# Side-chain requirements at an antibody interface with a hemerythrin-like protein

## The starting complex

The starting design was an antibody Fv of 229 residues, set against a largely helical surface of a hemerythrin-like domain-containing protein from *Magnetovibrio*. All structures and binding outcomes described here came from computer models of the interface, and none was measured.

Target sequence: MAHEELEWSDKFSTDIVSLDQQHEELIYLSQSLLDTLSDDCAPLPKKQTAFKNLVDHALGHFDYEERIMRNIHYPDYEHHLSEHDDLRKEIGKISESILHGEDVADWKGLVSLVQVWVLRHIVASDTKIREYLRQADMP

Starting design: VH: QVQLQQPGAELVKPGASVKLSCKASGYTFTSYFMNWVKQRPGQGLEWIGNVFPKYGFINYNEKFKNKATLTVDTSSSTAYMQLSSLTSDDSAFYYCVRESDAGFDYWGQGTLVTVSA VL: EIVMTQAAPSVPVTPGESVSISCRSSKSPEPEFLSKNFNWFLQRPGQSPQLLIYRMSNRYSGVPDRFSGSGSETAFTLRTSRVEAEDVGVYYCMQPGVYQDTFGSGTKLELK

A model of the two together, with the target as the first chain:
């Protein structure tokens, strides 16, 4: 998982189309950032734009998902929020380094953030929302 | 081409009930919260409540908990709000509003409810 | 309970003028993450409201770039840099809450 290319699969669905669309976009933006970082000739502004696009969508996704979880009365909401807050903190640390024109070394930290923390969160934690919804739907 | 289609007006008597409809098209109805908002003529906006159509999760503003009842018919992609025990204070425009990650992004044109003796 | 106050009920403007519209919440929403979901709407005469700004500073699709949003904690501002005739209407702020979304009182933008 940490070093594998992640492609969208129906097994990762939350059963909420609007969340799934955000997850698909996050996977696309993650791959776009990784492609940009692997191009030794890519200029710094292009790398910074790819990073900003991914971060803006990830933060927006966390906000929307938290609102959804509260409105469906998701029982594991507090734990899920804690995972989002940890990710927000790590994104903040890397954003400070990257957007102030810092060196290439911080880009490896960014890869780790994208591949391990953001995408793994989608696969492992967000899919549990589907499990809750399917139990709530049972008579 | 998201559309939320509402009847233009309803004329009702005090003490009666009315059931307002909102027919959705151009998106997956069951996968987005539908919200309802009240606006008295010439006045501001009040959030009434929402529903998640696929699973029937419903949330109400406490002020409207005993006034409004939200339901859906997923087979017709239609949301409903029933207003009970109508008084002149219930005379208002009532909007259905889709909620996405951008917030309240698509609004119906509103139904003007007039409560008249 | 959060109360959203727009202190100016009406702002007269001349076309081409820059204008700011203010909104204040009575307290920060909880949890803290909801403070970034602040929205602005425009209701033109005879129309339903339309979304202008979401998540504090993001312009919704089709909204002219003369509109911008900013703010922090409990004070929020919508700015339009060159008012046009089509900008006439009532502007509402909205702050998301837990099981209760709260709209501001509205600020009417009028041509002089």
């Amino acid at each position: 998982m940490a070093h594998e290319e992640l492609e969208w699969s129906d097994k990762f669905s939350t059963d909420i189309v609007s969340l799934d669309q955000q997850h698909e976009e996050l996977i696309y933006l993650s791959q776009s950032l990784l492609d940009t970082l692997s191009d030794d000739c890519a200029p710094l502004p292009k790398k910074q734009t790819a990073f900003k696009n991914l971060v803006d969508h990830a933060l927006g996704h966390f906000d929307y998902e938290e609102r959804i979880m509260r409105n469906i009365h998701y029982p594991d909401y507090e734990h899920h929020l804690s995972e989002h807050d940890d990710l927000r903190k790590e994104i903040g640390k890397i954003s400070e380094s990257i957007l102030h024109g810092e060196d290439v070394a911080d880009w490896k930290g960014l890869v780790s953030l994208v591949q391990v923390w953001v995408l793994r969160h989608i696969v492992a934690s967000d899919t549990k929302i589907r499990e809750y919804l399917r139990q709530a739907d049972m008579p | 081409q998201v559309q939320l289609q509402q009847p233009g007006a309803e004329l009702v008597k005090p003490g009666a009930s009315v059931k307002l409809s909102c027919k959705a098209s151009g998106y997956t109805f069951t996968s987005y919260f539908m919200n309802w908002v009240k606006q008295r003529p010439g006045q501001g906006l009040e959030w009434i409540g929402n529903v998640f159509p696929k699973y029937g999760f419903i949330n109400y503003n406490e002020k409207f908990k005993n006034k409004a009842t939200l339901t859906v018919d997923t087979s017709s992609s239609t949301a409903y709000m029933q207003l009970s025990s109508l008084t002149s204070d219930d005379s208002a425009f009532y909007y259905c509003v889709r909620e996405s990650d951008a917030g309240f992004d698509y609004w119906g044109q509103g139904t003007l409810v007039t409560v008249s003796a | 309970e959060i109360v959203m106050t727009q202190a100016a009920p009406s702002v007269p403007v001349t076309p081409g003028e820059s204008v700011s519209i203010s909104c204040r919440s009575s307290k920060s929403p909880e949890p803290e993450f909801l403070s970034k979901n602040f929205n602005w709407f425009l209701q033109r005469p005879g129309q339903s409201p339309q979304l202008l700004i979401y998540r504090m500073s993001n312009r919704y699709s089709g909204v002219p770039d003369r509109f911008s949003g900013s703010g922090s904690e409990t004070a929020f501002t919508l700015r339009t840099s060159r008012v046009e005739a089509e900008d006439v209407g009532v502007y509402y702020c909205m702050q998301p809450g837990v099981y209760q979304d709260t709209f501001g009182s509205g600020t009417k933008l009028e041509l002089k």

Antibody residues carry the prefix H: for the heavy chain or L: for the light chain, and residues without a prefix belong to the target. Numbering runs sequentially along each chain and follows no antibody scheme.

The heavy chain supplied a cluster of aromatic side chains. H:Phe33, H:Phe52, H:Tyr55 and H:Phe57 covered a mostly nonpolar patch that included Ile16, Ile68, Ile72, Tyr132 and Leu133. Beside it, H:Asn50 and H:Asn59 hydrogen-bonded to Asn71, while H:Glu99 and L:Asp101 formed salt bridges with Arg67. H:Ser31 and H:Tyr32 lay against Val17 and Ser18, and the light chain gathered around Arg70, with further contacts at Gly60 and Leu81.

Each candidate carried one substitution and was compared with the incumbent, the best design up to that point.

## The CDR-L1 edge and the aromatic cluster

The first candidate, L:N37D, was less likely to bind than the starting design, by the model. L:Asn37, in CDR-L1, had only grazed Asp63, and the aspartate variant could not be placed on the target with confidence. Aspartate is close to asparagine in shape but negatively charged, so repulsion from Asp63 was a plausible contributor.

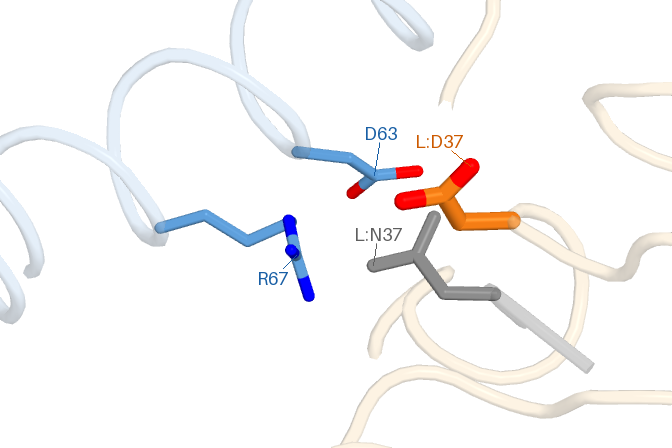
L:N37D near target Asp63 and Arg67, with the old side chain in gray, the new one in orange and the target's residues in blue. Only one of the repeated predictions is pictured each time, with dashes for its possible hydrogen bonds; the text goes by what most predictions agree on, which may be fewer bonds.

With H:Y55I, computed binding fell sharply. The tyrosine, in CDR-H2, had rested against Leu133 and Asp137, whereas the isoleucine variant had no reliable binding mode. Isoleucine is hydrophobic, but it is shorter and branches close to the backbone. It probably could not reproduce the reach and flat face of the ring.

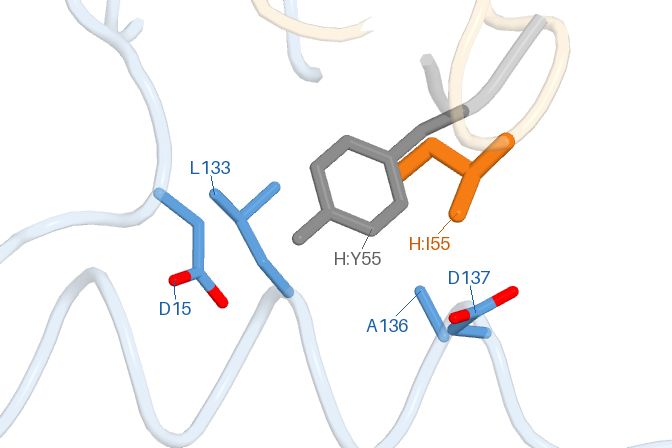
H:Y55I with target Asp15, Leu133, Ala136 and Asp137.

H:F33Y made the design far less likely to bind, by the model. H:Phe33, in CDR-H1, had been seated against Ile68, Asn71 and Ile72, and its replacement left the geometry of the complex uncertain. Tyrosine differs only by a hydroxyl group, which suggested that this site between isoleucines was poorly suited to a polar addition.

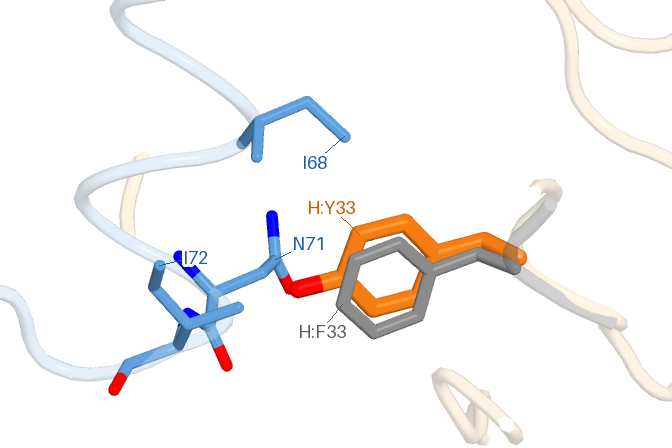
H:F33Y, laid onto the earlier design's pose, with target Ile68, Asn71 and Ile72.

L:N37K brought a large drop in computed binding. Lysine might in principle have turned the faint contact of L:Asn37 with Asp63 into a salt bridge, but no dependable complex emerged. Since both charges had now fared worse than the amide, simple charge pairing could not account for this position. A compact, neutral side chain seemed to suit it better, perhaps because the nearby target surface mixes acidic and basic residues.

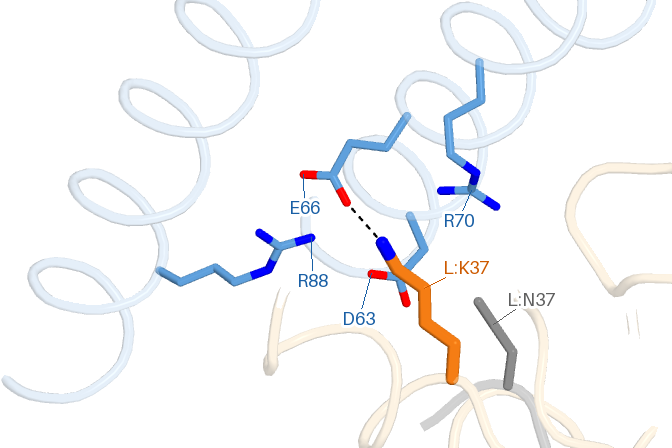
L:N37K with target Asp63, Glu66, Arg70 and Arg88.

## Around Arg70, Asn71 and Ile72

Computed binding went up with L:Y99L, and this candidate became the incumbent. The tyrosine, in CDR-L3, had hydrogen-bonded to the backbone of Arg70 and leaned on Arg70 and His73. The leucine kept no persistent contact with the target, so the contacts did not explain the gain. The smaller side chain may have let the loop or its neighbours settle more favorably, and the tyrosine's hydrogen bond was evidently dispensable in the model.

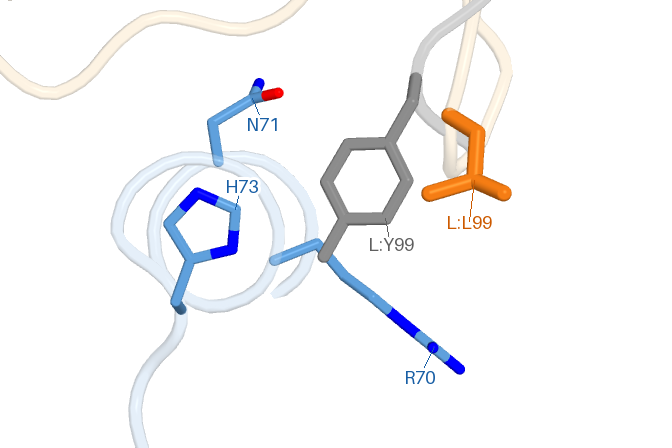
L:Y99L with target Arg70, Asn71 and His73.

H:N59Y, made on this new background, lowered computed binding. H:Asn59, in CDR-H2, had hydrogen-bonded to the backbone and side chain of Asn71 and to His73. Tyrosine lay against Arg70 and Asn71 but made none of those bonds. Elsewhere, H:Phe33 gained contact with Ile16 and H:Glu99 with Tyr64. The added packing apparently did not compensate for losing a small amide that can both donate and accept hydrogen bonds.

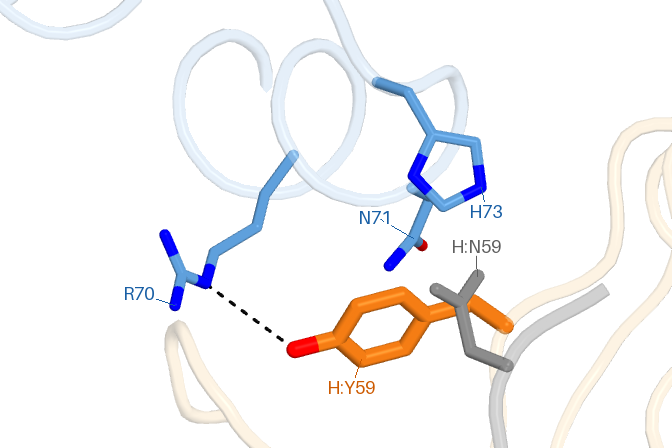
H:N59Y with target Arg70, Asn71 and His73.

The candidate carrying H:F57L was much less likely to bind, by the model. The CDR-H2 phenylalanine had bridged Ile72, Tyr132 and Leu133, and with leucine the model settled on no convincing arrangement. As at H:Tyr55, hydrophobicity alone seemed insufficient. A broad ring was probably needed to span residues contributed by separate helices.

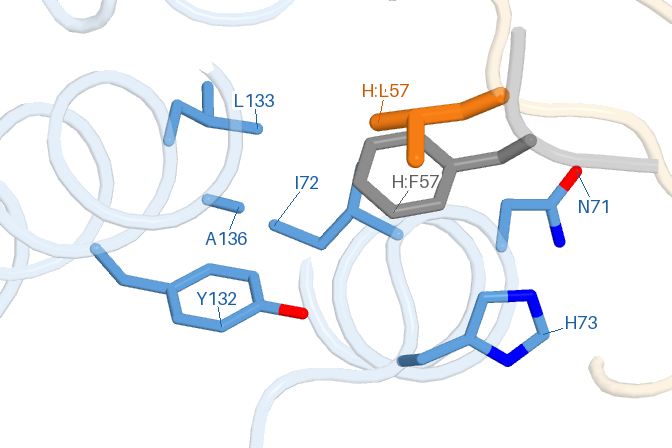
H:F57L with target Asn71, Ile72, His73, Tyr132, Leu133 and Ala136.

## CDR-H1 beside Val17

H:S31G sent computed binding steeply down. Serine had pressed its side chain against Val17, while glycine formed a backbone-to-backbone hydrogen bond with that residue, and H:Phe57 picked up contact with Ala136. These changes gave little account of so large a loss. Removing the side chain may have cost useful packing and made the loop more flexible.

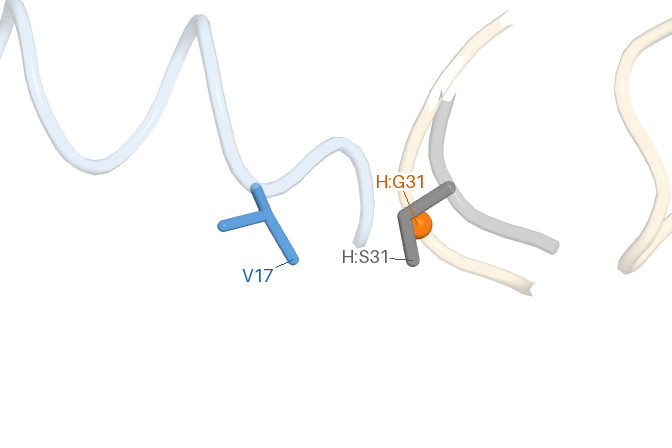
H:S31G with target Val17.

H:S31D left computed binding essentially unchanged, and the incumbent was retained. Aspartate sat against Val17 as serine had. Taken with the glycine result, this suggested that having a side chain here mattered, while a negative charge was tolerated without an evident benefit on this background.

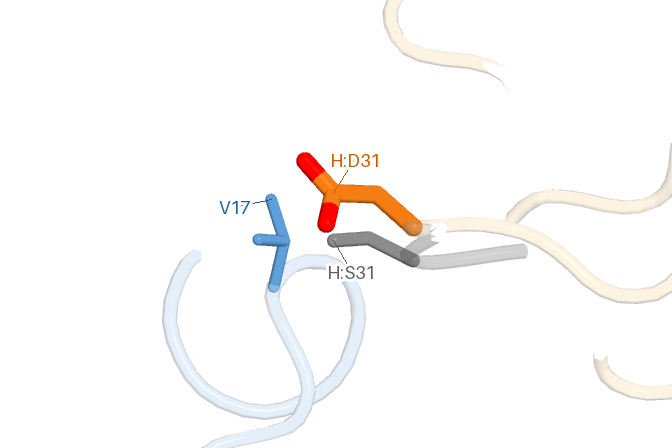
H:S31D with target Val17.

## Packing in CDR-L3, CDR-H2 and CDR-H1

L:V98L left the design far less likely to bind, by the model. L:Val98, in CDR-L3, had nestled against Arg70, and the leucine variant yielded no trustworthy pose. Leucine is only one carbon larger, but it extends further and branches at a different point. It may have crowded the arginine or altered the shape of the loop.

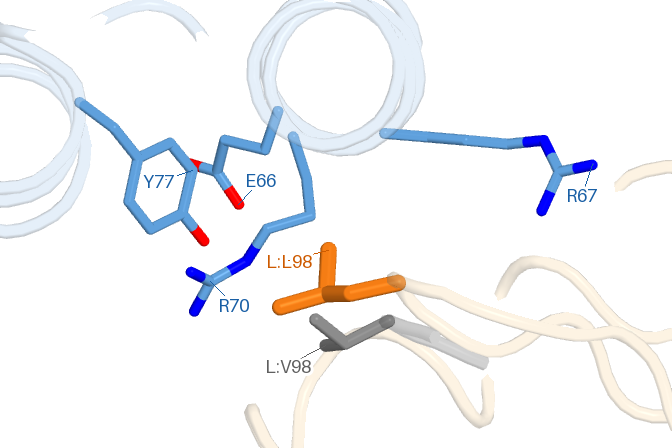
L:V98L with target Glu66, Arg67, Arg70 and Tyr77.

Computed binding also declined with H:F52L, though less severely. The CDR-H2 phenylalanine had packed against Ile16, whereas leucine only brushed Ile16 and Ile72. The smaller side chain seemed to underfill its share of the nonpolar patch, consistent with the other replacements of aromatic rings in this loop.

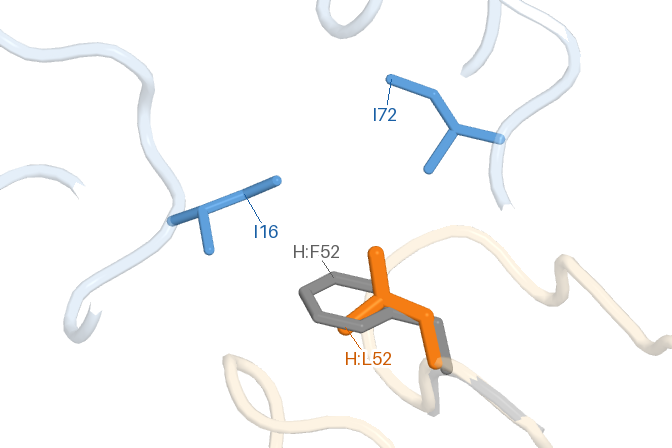
H:F52L with target Ile16 and Ile72.

H:F33H produced a large fall in computed binding. In place of the phenylalanine's fit against Ile68, Asn71 and Ile72, the model offered no well-defined complex. Histidine is smaller than phenylalanine and tyrosine is larger, yet both fared poorly. Their shared polarity was the simplest explanation, and it pointed to a site that favors a wholly nonpolar ring.

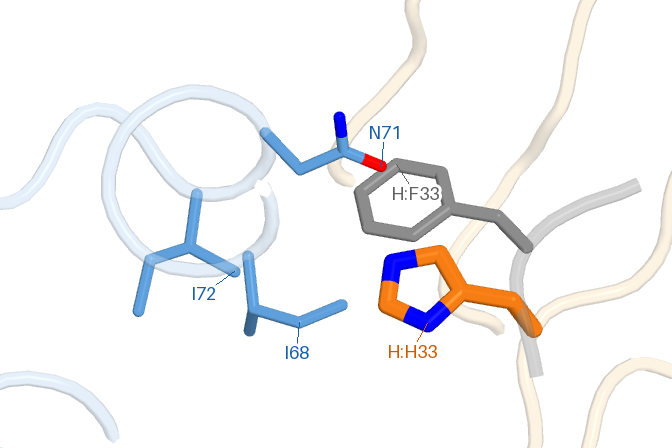
H:F33H with target Ile68, Asn71 and Ile72.

## The heavy chain near Gln22 and Val17

H:D101P made the design more likely to bind, by the model, and it joined L:Y99L in the incumbent. The CDR-H3 aspartate had lain against Gln22 and Tyr64, and proline kept these contacts. Elsewhere, H:Ser31 gained a backbone hydrogen bond to Ser18, and L:Arg55 formed a salt bridge with Asp63. Proline removed a charge from beside an aromatic ring and would be expected to stiffen the loop. Either effect could have helped the neighbouring loops seat themselves.

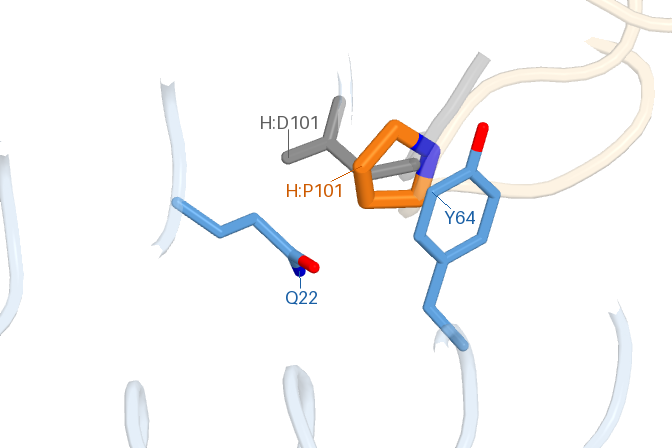
H:D101P with target Gln22 and Tyr64.

When H:S31D was applied to the proline-containing incumbent, computed binding rose, and the substitution was kept. Aspartate preserved the contact with Val17 but not the hydrogen bond to Ser18. H:Lys54 gained a hydrogen bond to the backbone of Asp15 and L:Phe33 reached Arg88, while L:Leu34 lost contact with Arg70. The aspartate itself acquired no new partner, so the benefit probably came from a small resettling of the interface. Its earlier neutral result suggested that the effect depended on H:D101P.

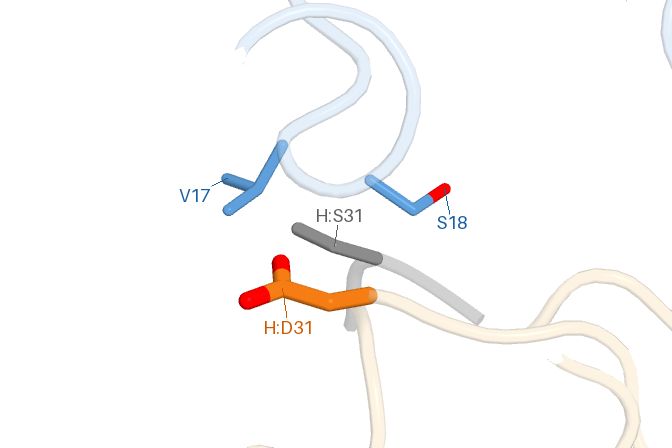
H:S31D with target Val17 and Ser18.

## The resulting complex

The best design overall combined L:Y99L, H:D101P and H:S31D. By the model it was far more likely to bind than the starting design, and its interface was predicted with confidence.

Final design: VH: QVQLQQPGAELVKPGASVKLSCKASGYTFTDYFMNWVKQRPGQGLEWIGNVFPKYGFINYNEKFKNKATLTVDTSSSTAYMQLSSLTSDDSAFYYCVRESPAGFDYWGQGTLVTVSA VL: EIVMTQAAPSVPVTPGESVSISCRSSKSPEPEFLSKNFNWFLQRPGQSPQLLIYRMSNRYSGVPDRFSGSGSETAFTLRTSRVEAEDVGVYYCMQPGVLQDTFGSGTKLELK

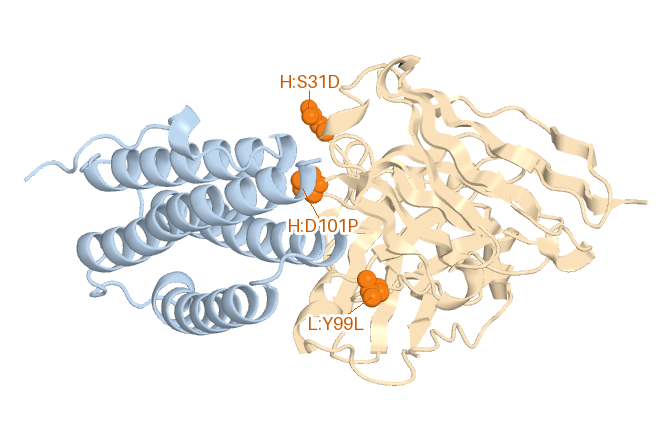
The whole final complex, with the target in pale blue, the binder in pale orange and the side chains that differ from the start as orange spheres.

## What the target asks of a binder

The predictions favored aromatic coverage of the nonpolar patch: H:Phe33 against Ile68 and Ile72, H:Phe52 against Ile16, H:Tyr55 against Leu133, and H:Phe57 across Ile72, Tyr132 and Leu133. They disfavored aliphatic replacements for the CDR-H2 rings and polar rings in place of H:Phe33.

Beside this patch, they favored the hydrogen-bonding amide of H:Asn59 at Asn71 and His73. The bond from H:Asn50 to Asn71 and the salt bridges from H:Glu99 and L:Asp101 to Arg67 were also present in the final model, although no substitution tested them.

Toward the margins, the predictions favored compact side chains: valine at L:98 against Arg70, neutral asparagine at L:37 beside Asp63, and leucine over tyrosine at L:99. Proline was preferred at H:101 against Gln22 and Tyr64, and with it aspartate at H:31 against Val17. Besides disturbing the aromatic cluster, the changes to avoid, by the model, were glycine at H:31, a charge of either sign at L:37, and added bulk at L:98 or H:59.